# Nanobody substitutions at the surface of a DUF1653 domain-containing protein

A tyrosine in a loop is the only aromatic residue at this site on the target, a DUF1653 domain-containing protein. The rest of the site combines largely aliphatic strands with polar and acidic loops. The binder is a 126-residue nanobody, numbered sequentially rather than by an antibody scheme. All structures are computer models, and their effects on binding are predicted, not measured.

Target: MSDVPQPGTMWRHYNGKQYEVLAIANIASENPRYPVTVIYVGDNGNIWTRDASDWHRSMTLIEDRKCN

Starting binder: QVQLQESGGGLVAAGGSLRLSCAASGNGYSVIYMGWYRQAPGKERELVASINDYGRIRYADSVKGRFTISRDNAKNTVYLAMASLKPEDTAVYYCAALFLPRGGGDGGPDEYYLYWGQGTQVTVSS

In silico complex, binder last:
């Protein structure tokens, strides 16, 4: 199942903070020491990483809606 | 070795315009994200505008319609055109860039590098 978030998408953590996915590291890795990893940034510019398998536990996609 | 070179800051009257630029350079690297952040005294650093390698552009609500981000991919340079400037836009503006090295390792992990410029002061007088 392709559950890896797409770079450039916005997500809300259940604590209320927003994050942008910047990149997905190790996407082709078969080595468990180098899991597929989400690189993301908060609104203050701090960079975070997380195992992609743990992404959806706390993150909900923010739909990019236009007015009208 | 990666370097970010910012320019274009300064003092401007309210209602005026400035154009910031940030050139990113480095051997063997691809720039996949560039953005502008700002920090005013006593406030948390905040996103102003960003652009990524997939074509997505984002603006803070406070600057939408007044600021425009653009990128020259051939030069790995990002620009921030700032119009209708307000005293509330006064801050140190930082360029940030995320790099992916070209020519990966021998099956080891991907290495991503985040760099920040040293900042350029923008001051908008009332």
């Amino acid at each position: 199942m392709s559950d890896v978030p797409q770079p450039g998408t916005m997500w809300r953590h259940y604590n209320g903070k927003q994050y942008e996915v910047l990149a997905i590291a190790n996407i082709a890795s078969e080595n468990p020491r180098y899991p597929v990893t989400v690189i993301y940034v908060g609104d203050n510019g701090n960079i975070w990483t997380r195992d992609a398998s743990d992404w959806h536990r706390s993150m909900t996609l923010i739909e990019d809606r236009k007015c009208n | 070795q990666v370097q970010l070179q910012e320019s274009g800051g300064g003092l401007v009257a309210a209602g005026g315009s400035l154009r910031l630029s940030c050139a990113a350079s480095g051997n063997g690297y691809s720039v996949i994200y560039m953005g502008w952040y700002r920090q005013a005294p006593g406030k948390e650093r905040e996103l102003v505008a960003s652009i990524n390698d997939y074509g997505r552009i984002r603006y803070a609500d406070s600057v939408k319609g007044r600021f425009t981000i653009s990128r020259d991919n051939a030069k790995n340079t990002v620009y921030l055109a700032m119009a209708s400037l307000k005293p509330e836009d006064t801050a140190v503006y930082y360029c940030a860039a995320l790099f992916l090295p070209r020519g990966g390792g021998d099956g080891g992990p991907d290495e991503y590098y985040l760099y920040w410029g040293q900042g350029t002061q923008v001051t908008v007088s009332s």

Each round modifies the reference, the best design up to that point.

## Round 1: Y112->V

With Y112->V, the binder's predicted hold on the target tightens greatly. The CDR3 tyrosine lies against target A23, A25 and I39 and hydrogen-bonds to the I24 backbone, whereas valine touches only I39.

The pose shifts: binder I32 reaches target L22 and A23, and binder Y33 reaches target I47, while some framework contacts with target D43 and N44 disappear. The gain may come from this closer seating of CDR1 on the hydrophobic strands. The variant becomes the reference.

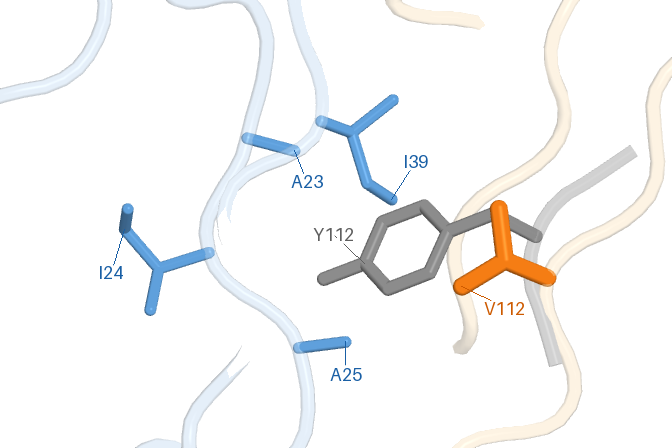
Y112->V near target A23, I24, A25 and I39, with the old side chain gray, the new one orange and target residues blue. Here and below, any dashes link polar atoms that lie close in one sampled model; the description keeps to bonds found in a majority of the models.

## Round 2: I32->L

The I32->L change decreases the binder's predicted affinity. In CDR1, isoleucine rests on target L22 and A23, but leucine only grazes A23. Binder Y54 and L98 also leave target L22, although CDR3 gains contacts elsewhere. Leucine's different branching may fit less well in these surroundings, and the reference stands.

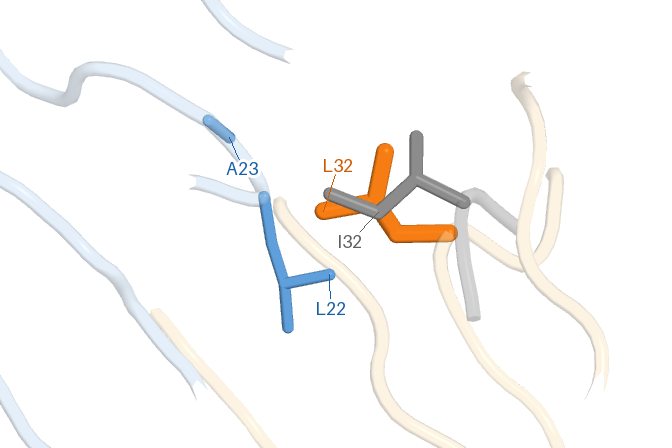
I32->L beside target L22 and A23.

## Round 3: R56->I/R58->Y/L114->Y

Predicted binding after R56->I/R58->Y/L114->Y is far worse than that of the reference. Both CDR2 arginines form salt bridges with target E20, R58 also pairs with target D43, and binder L114 in CDR3 covers target I47. The variant has no reliable pose. Losing positive charge opposite an acidic patch is a plausible cause, but the individual effects cannot be separated.

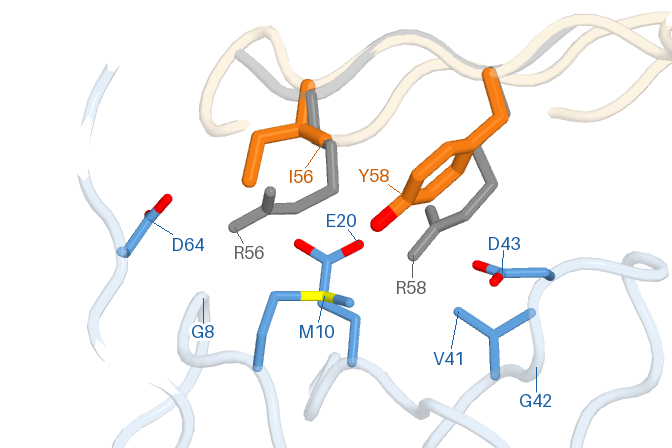
R58->Y and R56->I laid onto the earlier pose, near target M10, E20 and D43.

## Round 4: Y113->Q

Set against the reference, Y113->Q is predicted to be far worse. This CDR3 tyrosine has no steady target contact, yet the glutamine variant cannot be placed with confidence. The contacts do not explain the result.

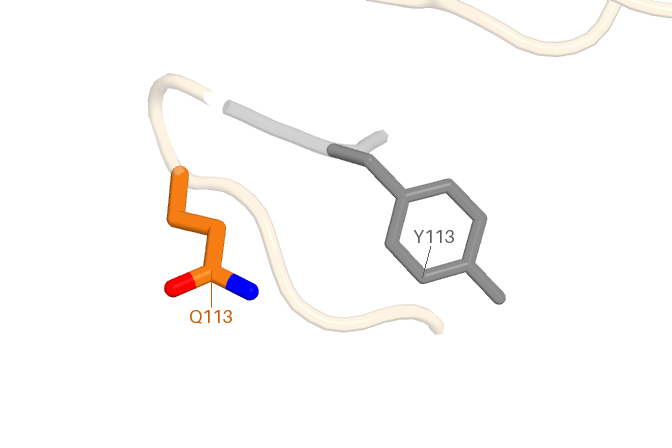
Y113->Q laid onto the earlier pose, with no target residue close enough to draw.

## Round 5: P109->S

When introduced into this binder, P109->S severely impairs predicted binding. Both residues pack against target Y34, but binder Y54 loses target L22, and binder R56 approaches the like-charged target R65. Proline restricts the backbone, so it may help by holding CDR3 in shape.

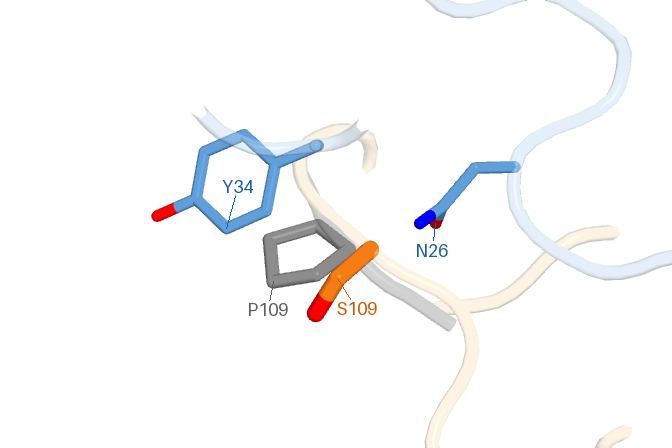
P109->S beside target N26 and Y34.

## Round 6: R58->W

With R58->W, the modelled hold on the target loosens. Arginine's salt bridges to target E20 and D43 give way to a glancing contact with D43, and binder Y54 leaves target L22. A neutral ring apparently cannot replace a positive charge between these acids.

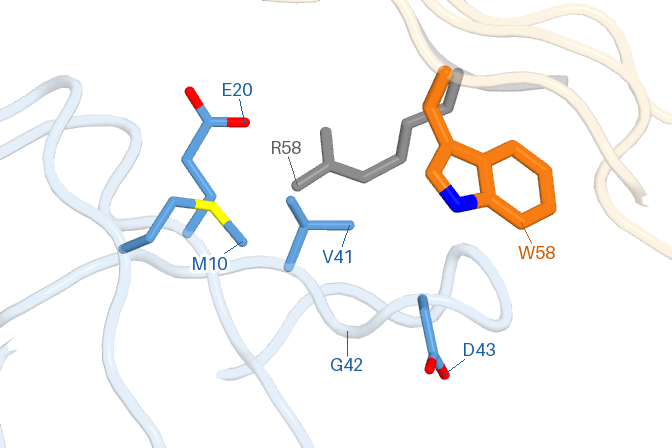
R58->W near target E20, V41 and D43.

## Round 7: L98->F

The L98->F change lowers the computed affinity. This CDR3 side chain moves from target L22 to I39 and I47. The new partners are also hydrophobic, so a rigid ring may simply fit the strands less well than leucine.

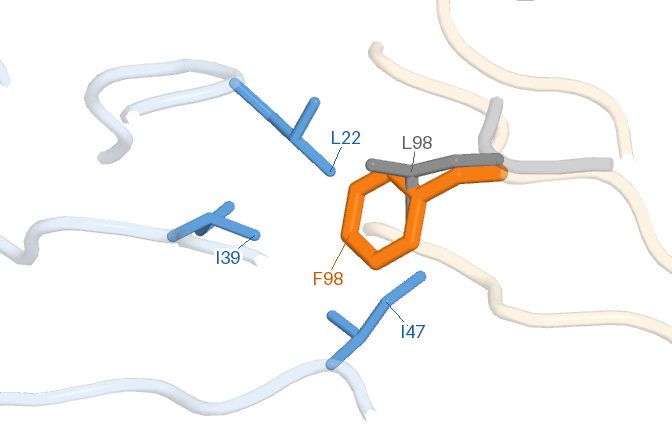
L98->F among target L22, I39 and I47.

## Round 8: N52->S

Predicted binding after N52->S is better than that of the reference. Both CDR2 residues hydrogen-bond to target E20. The shorter serine may make that bond more comfortably, though the contacts show no difference. The variant becomes the reference.

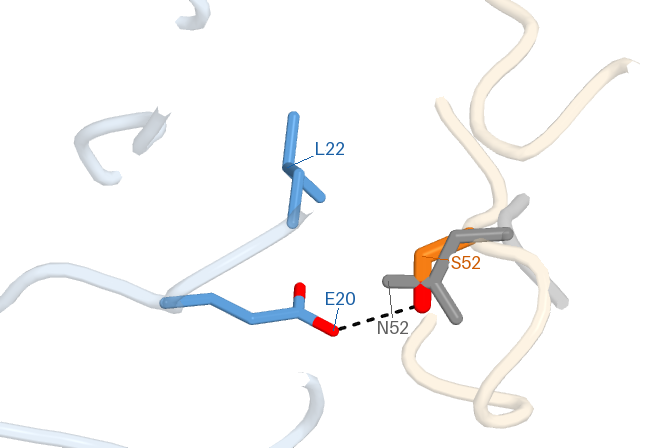
N52->S beside target E20 and L22.

## Round 9: L114->A

Compared with the reference, L114->A is expected to bind less well. Leucine covers target I47, which alanine appears too short to reach. Binder L98 moves onto I47, but binder I32 loses target A23 and binder Y54 loses target L22.

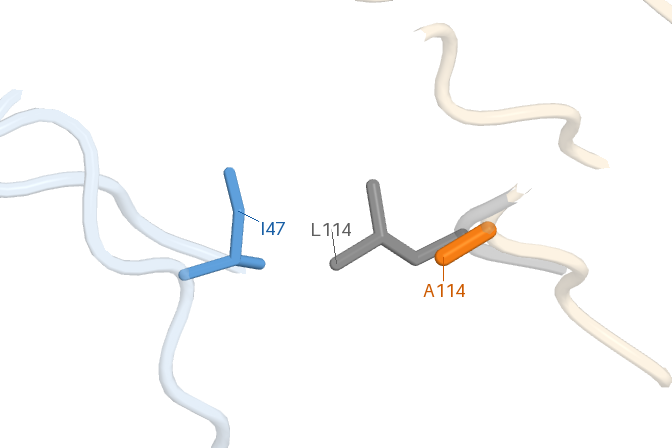
L114->A opposite target I47.

## Round 10: G107->S/V112->Y/Y113->Q

Introduced together, G107->S/V112->Y/Y113->Q impair predicted binding. In CDR3, G107 only brushes target Y34, whereas S107 makes a backbone hydrogen bond with target N26. Binder Y112 spreads beyond target I39 to A23 and A25, and position 113 stays free of steady contact. Binder I32 and Y33 lose target A23 and I47, respectively, partly undoing the seating of round 1.

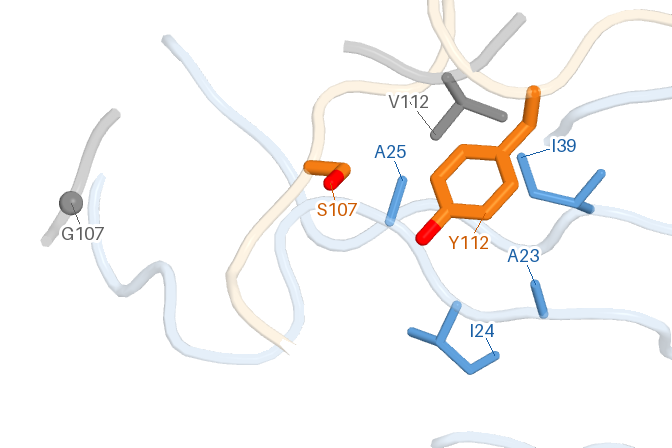
V112->Y and G107->S, with target A23, I24, A25 and I39.

## Round 11: Y33->S/R56->I/D110->N

With Y33->S/R56->I/D110->N, the predicted hold loosens sharply. In the reference, binder Y33 covers target L22, V41 and I47, binder R56 pairs with target E20, and binder D110 engages target A25 and N26. All three CDRs are altered at once, and no dependable pose emerges.

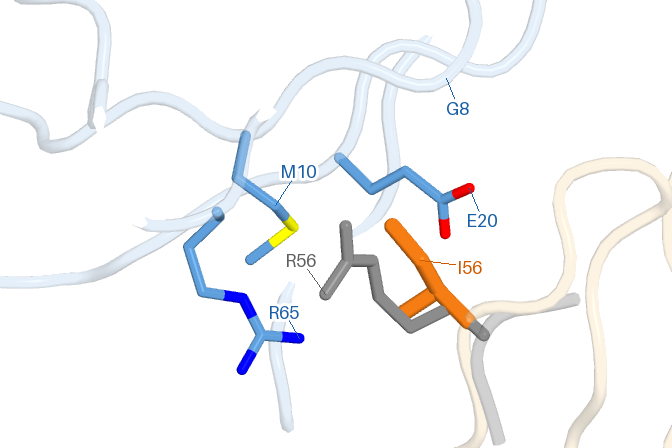
R56->I near target G8, M10, E20 and R65.

## Round 12: D110->N

Alone, the D110->N change greatly decreases predicted affinity. Aspartate packs against target A25 and hydrogen-bonds with N26, including its backbone. Asparagine hardly reaches N26, and binder I32 loses target A23. Because the two side chains are similar in size, the carboxylate, a strong hydrogen-bond acceptor, is probably what matters. This substitution could suffice to explain round 11.

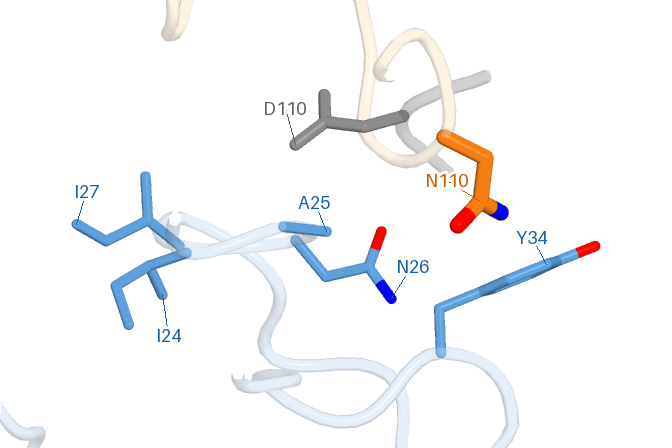
D110->N near target A25, N26 and Y34.

## Round 13: I32->L/P101->R/G107->S

Predicted binding after I32->L/P101->R/G107->S surpasses that of the reference. Binder L32 keeps target A23 but not L22. In CDR3, position 101 has no steady contact before or after, and position 107 still skims target Y34.

Binder R102 and D106 gain hydrogen bonds to the backbone of target I24 and E30, respectively, while binder L98 moves from target L22 to I47. Since I32->L is unfavorable alone in round 2, a reshaped CDR3 may be responsible, but no substitution can be credited individually. All three enter the reference.

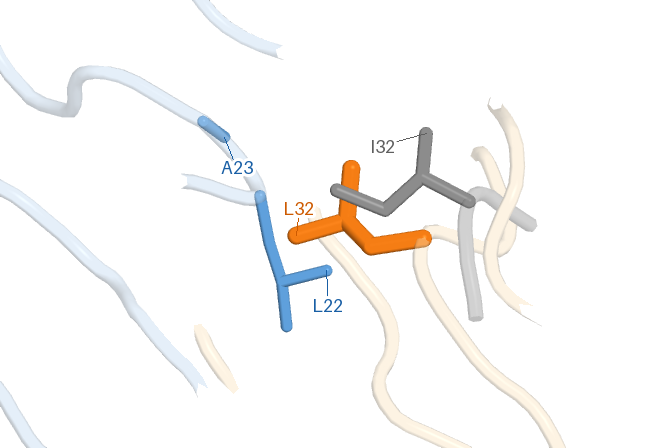
I32->L next to target L22 and A23.

## Round 14: Y29->R/V112->Y/Y113->Q

Against the new reference, Y29->R/V112->Y/Y113->Q is predicted to be about equivalent. Binder positions 29 (CDR1) and 113 make no steady contact in either form, and Y112 adds target A25 and T49 to I39. CDR1 keeps its contacts this time, suggesting that the cost of tyrosine at 112 depends on the surrounding sequence. The reference is retained.

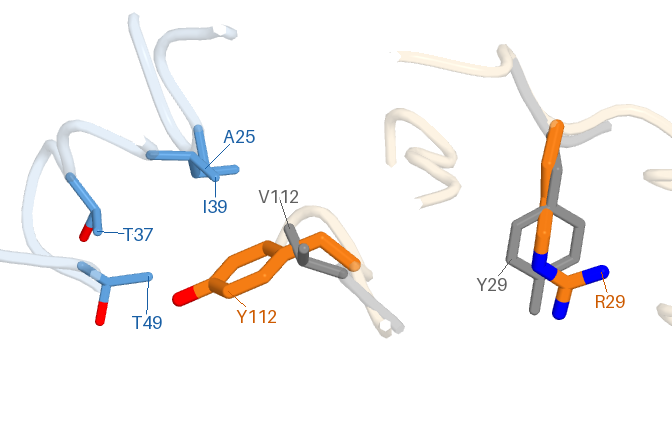
V112->Y and Y29->R, with target A25, T37, I39 and T49.

## Round 15: L98->F/G108->R/V112->I

In this binder, L98->F/G108->R/V112->I impairs modelled binding. Binder F98 trades target I47 for L22, A23 and I39, I112 adds target A25, and R108 grazes target Y34 as glycine does. Binder Y54 regains target L22, but binder L32 loses A23. The decline is consistent with round 7, though its cause is not isolated.

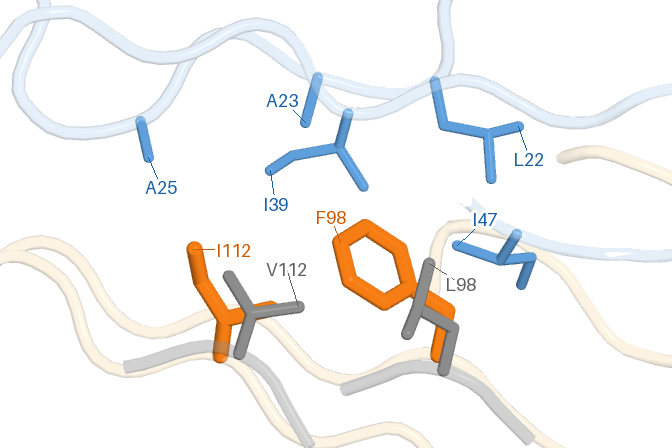
L98->F and V112->I among target L22, A23, A25, I39 and I47.

## Round 16: L98->I/D106->E/L114->M

With L98->I/D106->E/L114->M, the computed hold weakens. Binder positions 98 and 114 both stay on target I47. Binder D106 hydrogen-bonds to the backbone of target E30 and N31, whereas glutamate makes no steady contact. That loss need not be the cause, since the altered shapes against I47 may also matter.

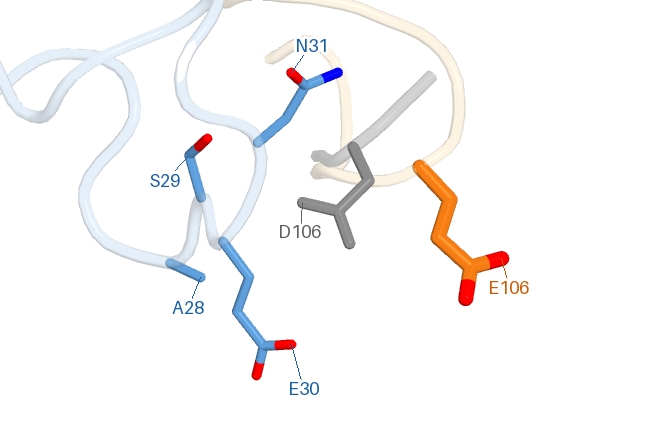
D106->E beside target A28, S29, E30 and N31.

## Round 17: Y33->L/G105->D/D106->P

The Y33->L/G105->D/D106->P change leaves predicted affinity about the same. Leucine preserves tyrosine's contacts with target L22, V41 and I47, and binder L32 gains target L22 and I39. Binder positions 105 and 106 both let go of the target loop. The D106 bonds are thus either dispensable or offset by the added packing. The reference is kept.

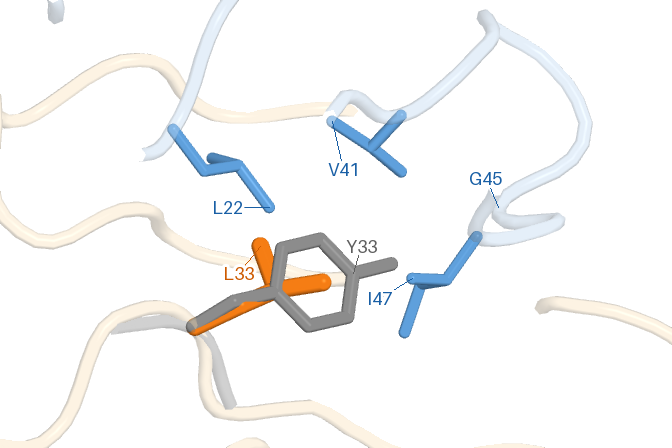
Y33->L among target L22, V41, G45 and I47.

## Round 18: Y113->Q

Predicted binding after Y113->Q is on par with that of the reference, which is retained. Neither residue makes steady contact, although binder D106 loses hydrogen bonds to the backbone of target E30 and N31. The contrast with round 4 suggests that the intervening substitutions make the binder less reliant on Y113.

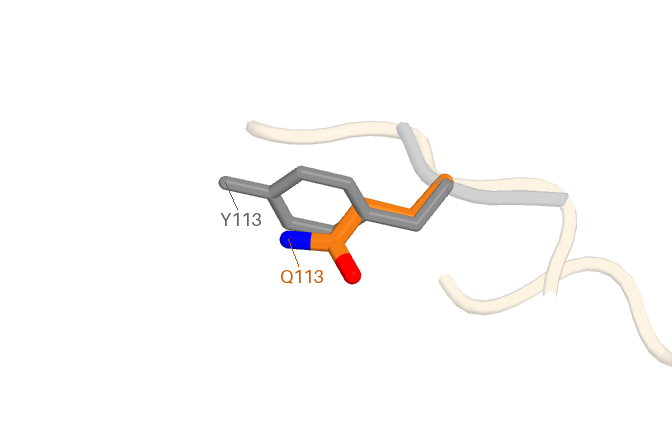
Y113->Q, with no target residue near enough to draw.

## Round 19: L98->Y/L100->Y/V112->Y

Relative to the reference, L98->Y/L100->Y/V112->Y is predicted to be far worse. Binder Y98 extends from target I47 to L22, A23 and I39. Y100 skims target A23 through N26, where leucine grazes only A23, and Y112 adds target A25 and T49. Binder L32 and Y33 lose target A23 and I47, respectively, and the framework contacts rearrange. The added rings may crowd CDR1 off the strands.

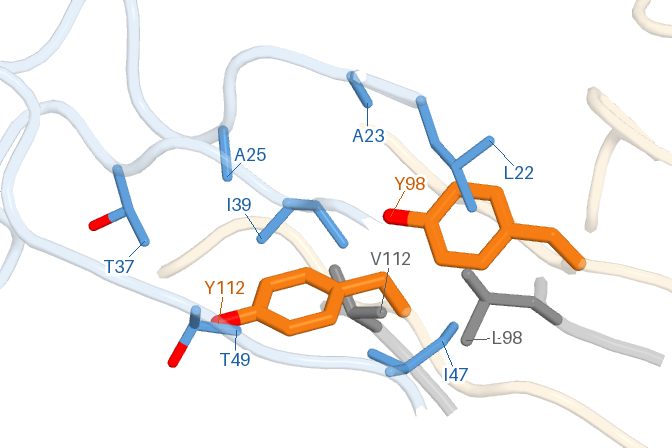
L98->Y and V112->Y near target L22, A23, A25, I39, I47 and T49.

## The final design

The best design comes from round 13 and carries I32->L/N52->S/P101->R/G107->S/Y112->V. It is predicted to bind far better than the starting nanobody, with a confidently modelled interface.

Final binder: QVQLQESGGGLVAAGGSLRLSCAASGNGYSVLYMGWYRQAPGKERELVASISDYGRIRYADSVKGRFTISRDNAKNTVYLAMASLKPEDTAVYYCAALFLRRGGGDSGPDEVYLYWGQGTQVTVSS

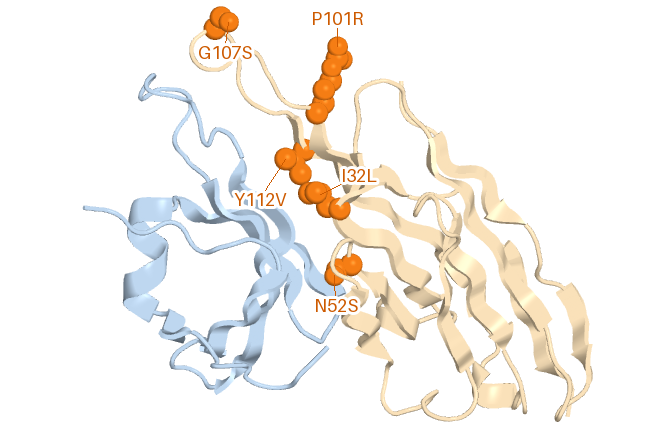
The final complex, with the target pale blue, the binder pale orange and side chains that differ from the start as orange spheres.

## What the target asks of a binder

Over target L22, A23, I39, V41 and I47, the predictions favor moderate hydrophobic side chains: leucine at binder positions 98 and 114, valine at 112, and an aliphatic residue at 32. Position 33 takes tyrosine or, in one combination, leucine. Every variant with an aromatic ring at 98 fares worse, as does alanine at 114.

At target E20 and D43, the models prefer arginine at binder position 58 and serine at 52. R56 also appears worth keeping, though it is never changed alone. At target A25, N26 and Y34, they strongly favor binder D110 and P109, while the contacts of binder D106 seem more negotiable.

The predictions argue against neutralizing binder R58 or D110, replacing P109 with serine, or adding bulk merely to touch more of the target. Preferences at binder positions 32, 112 and 113 appear to depend on context and need reassessing whenever the rest of the design changes.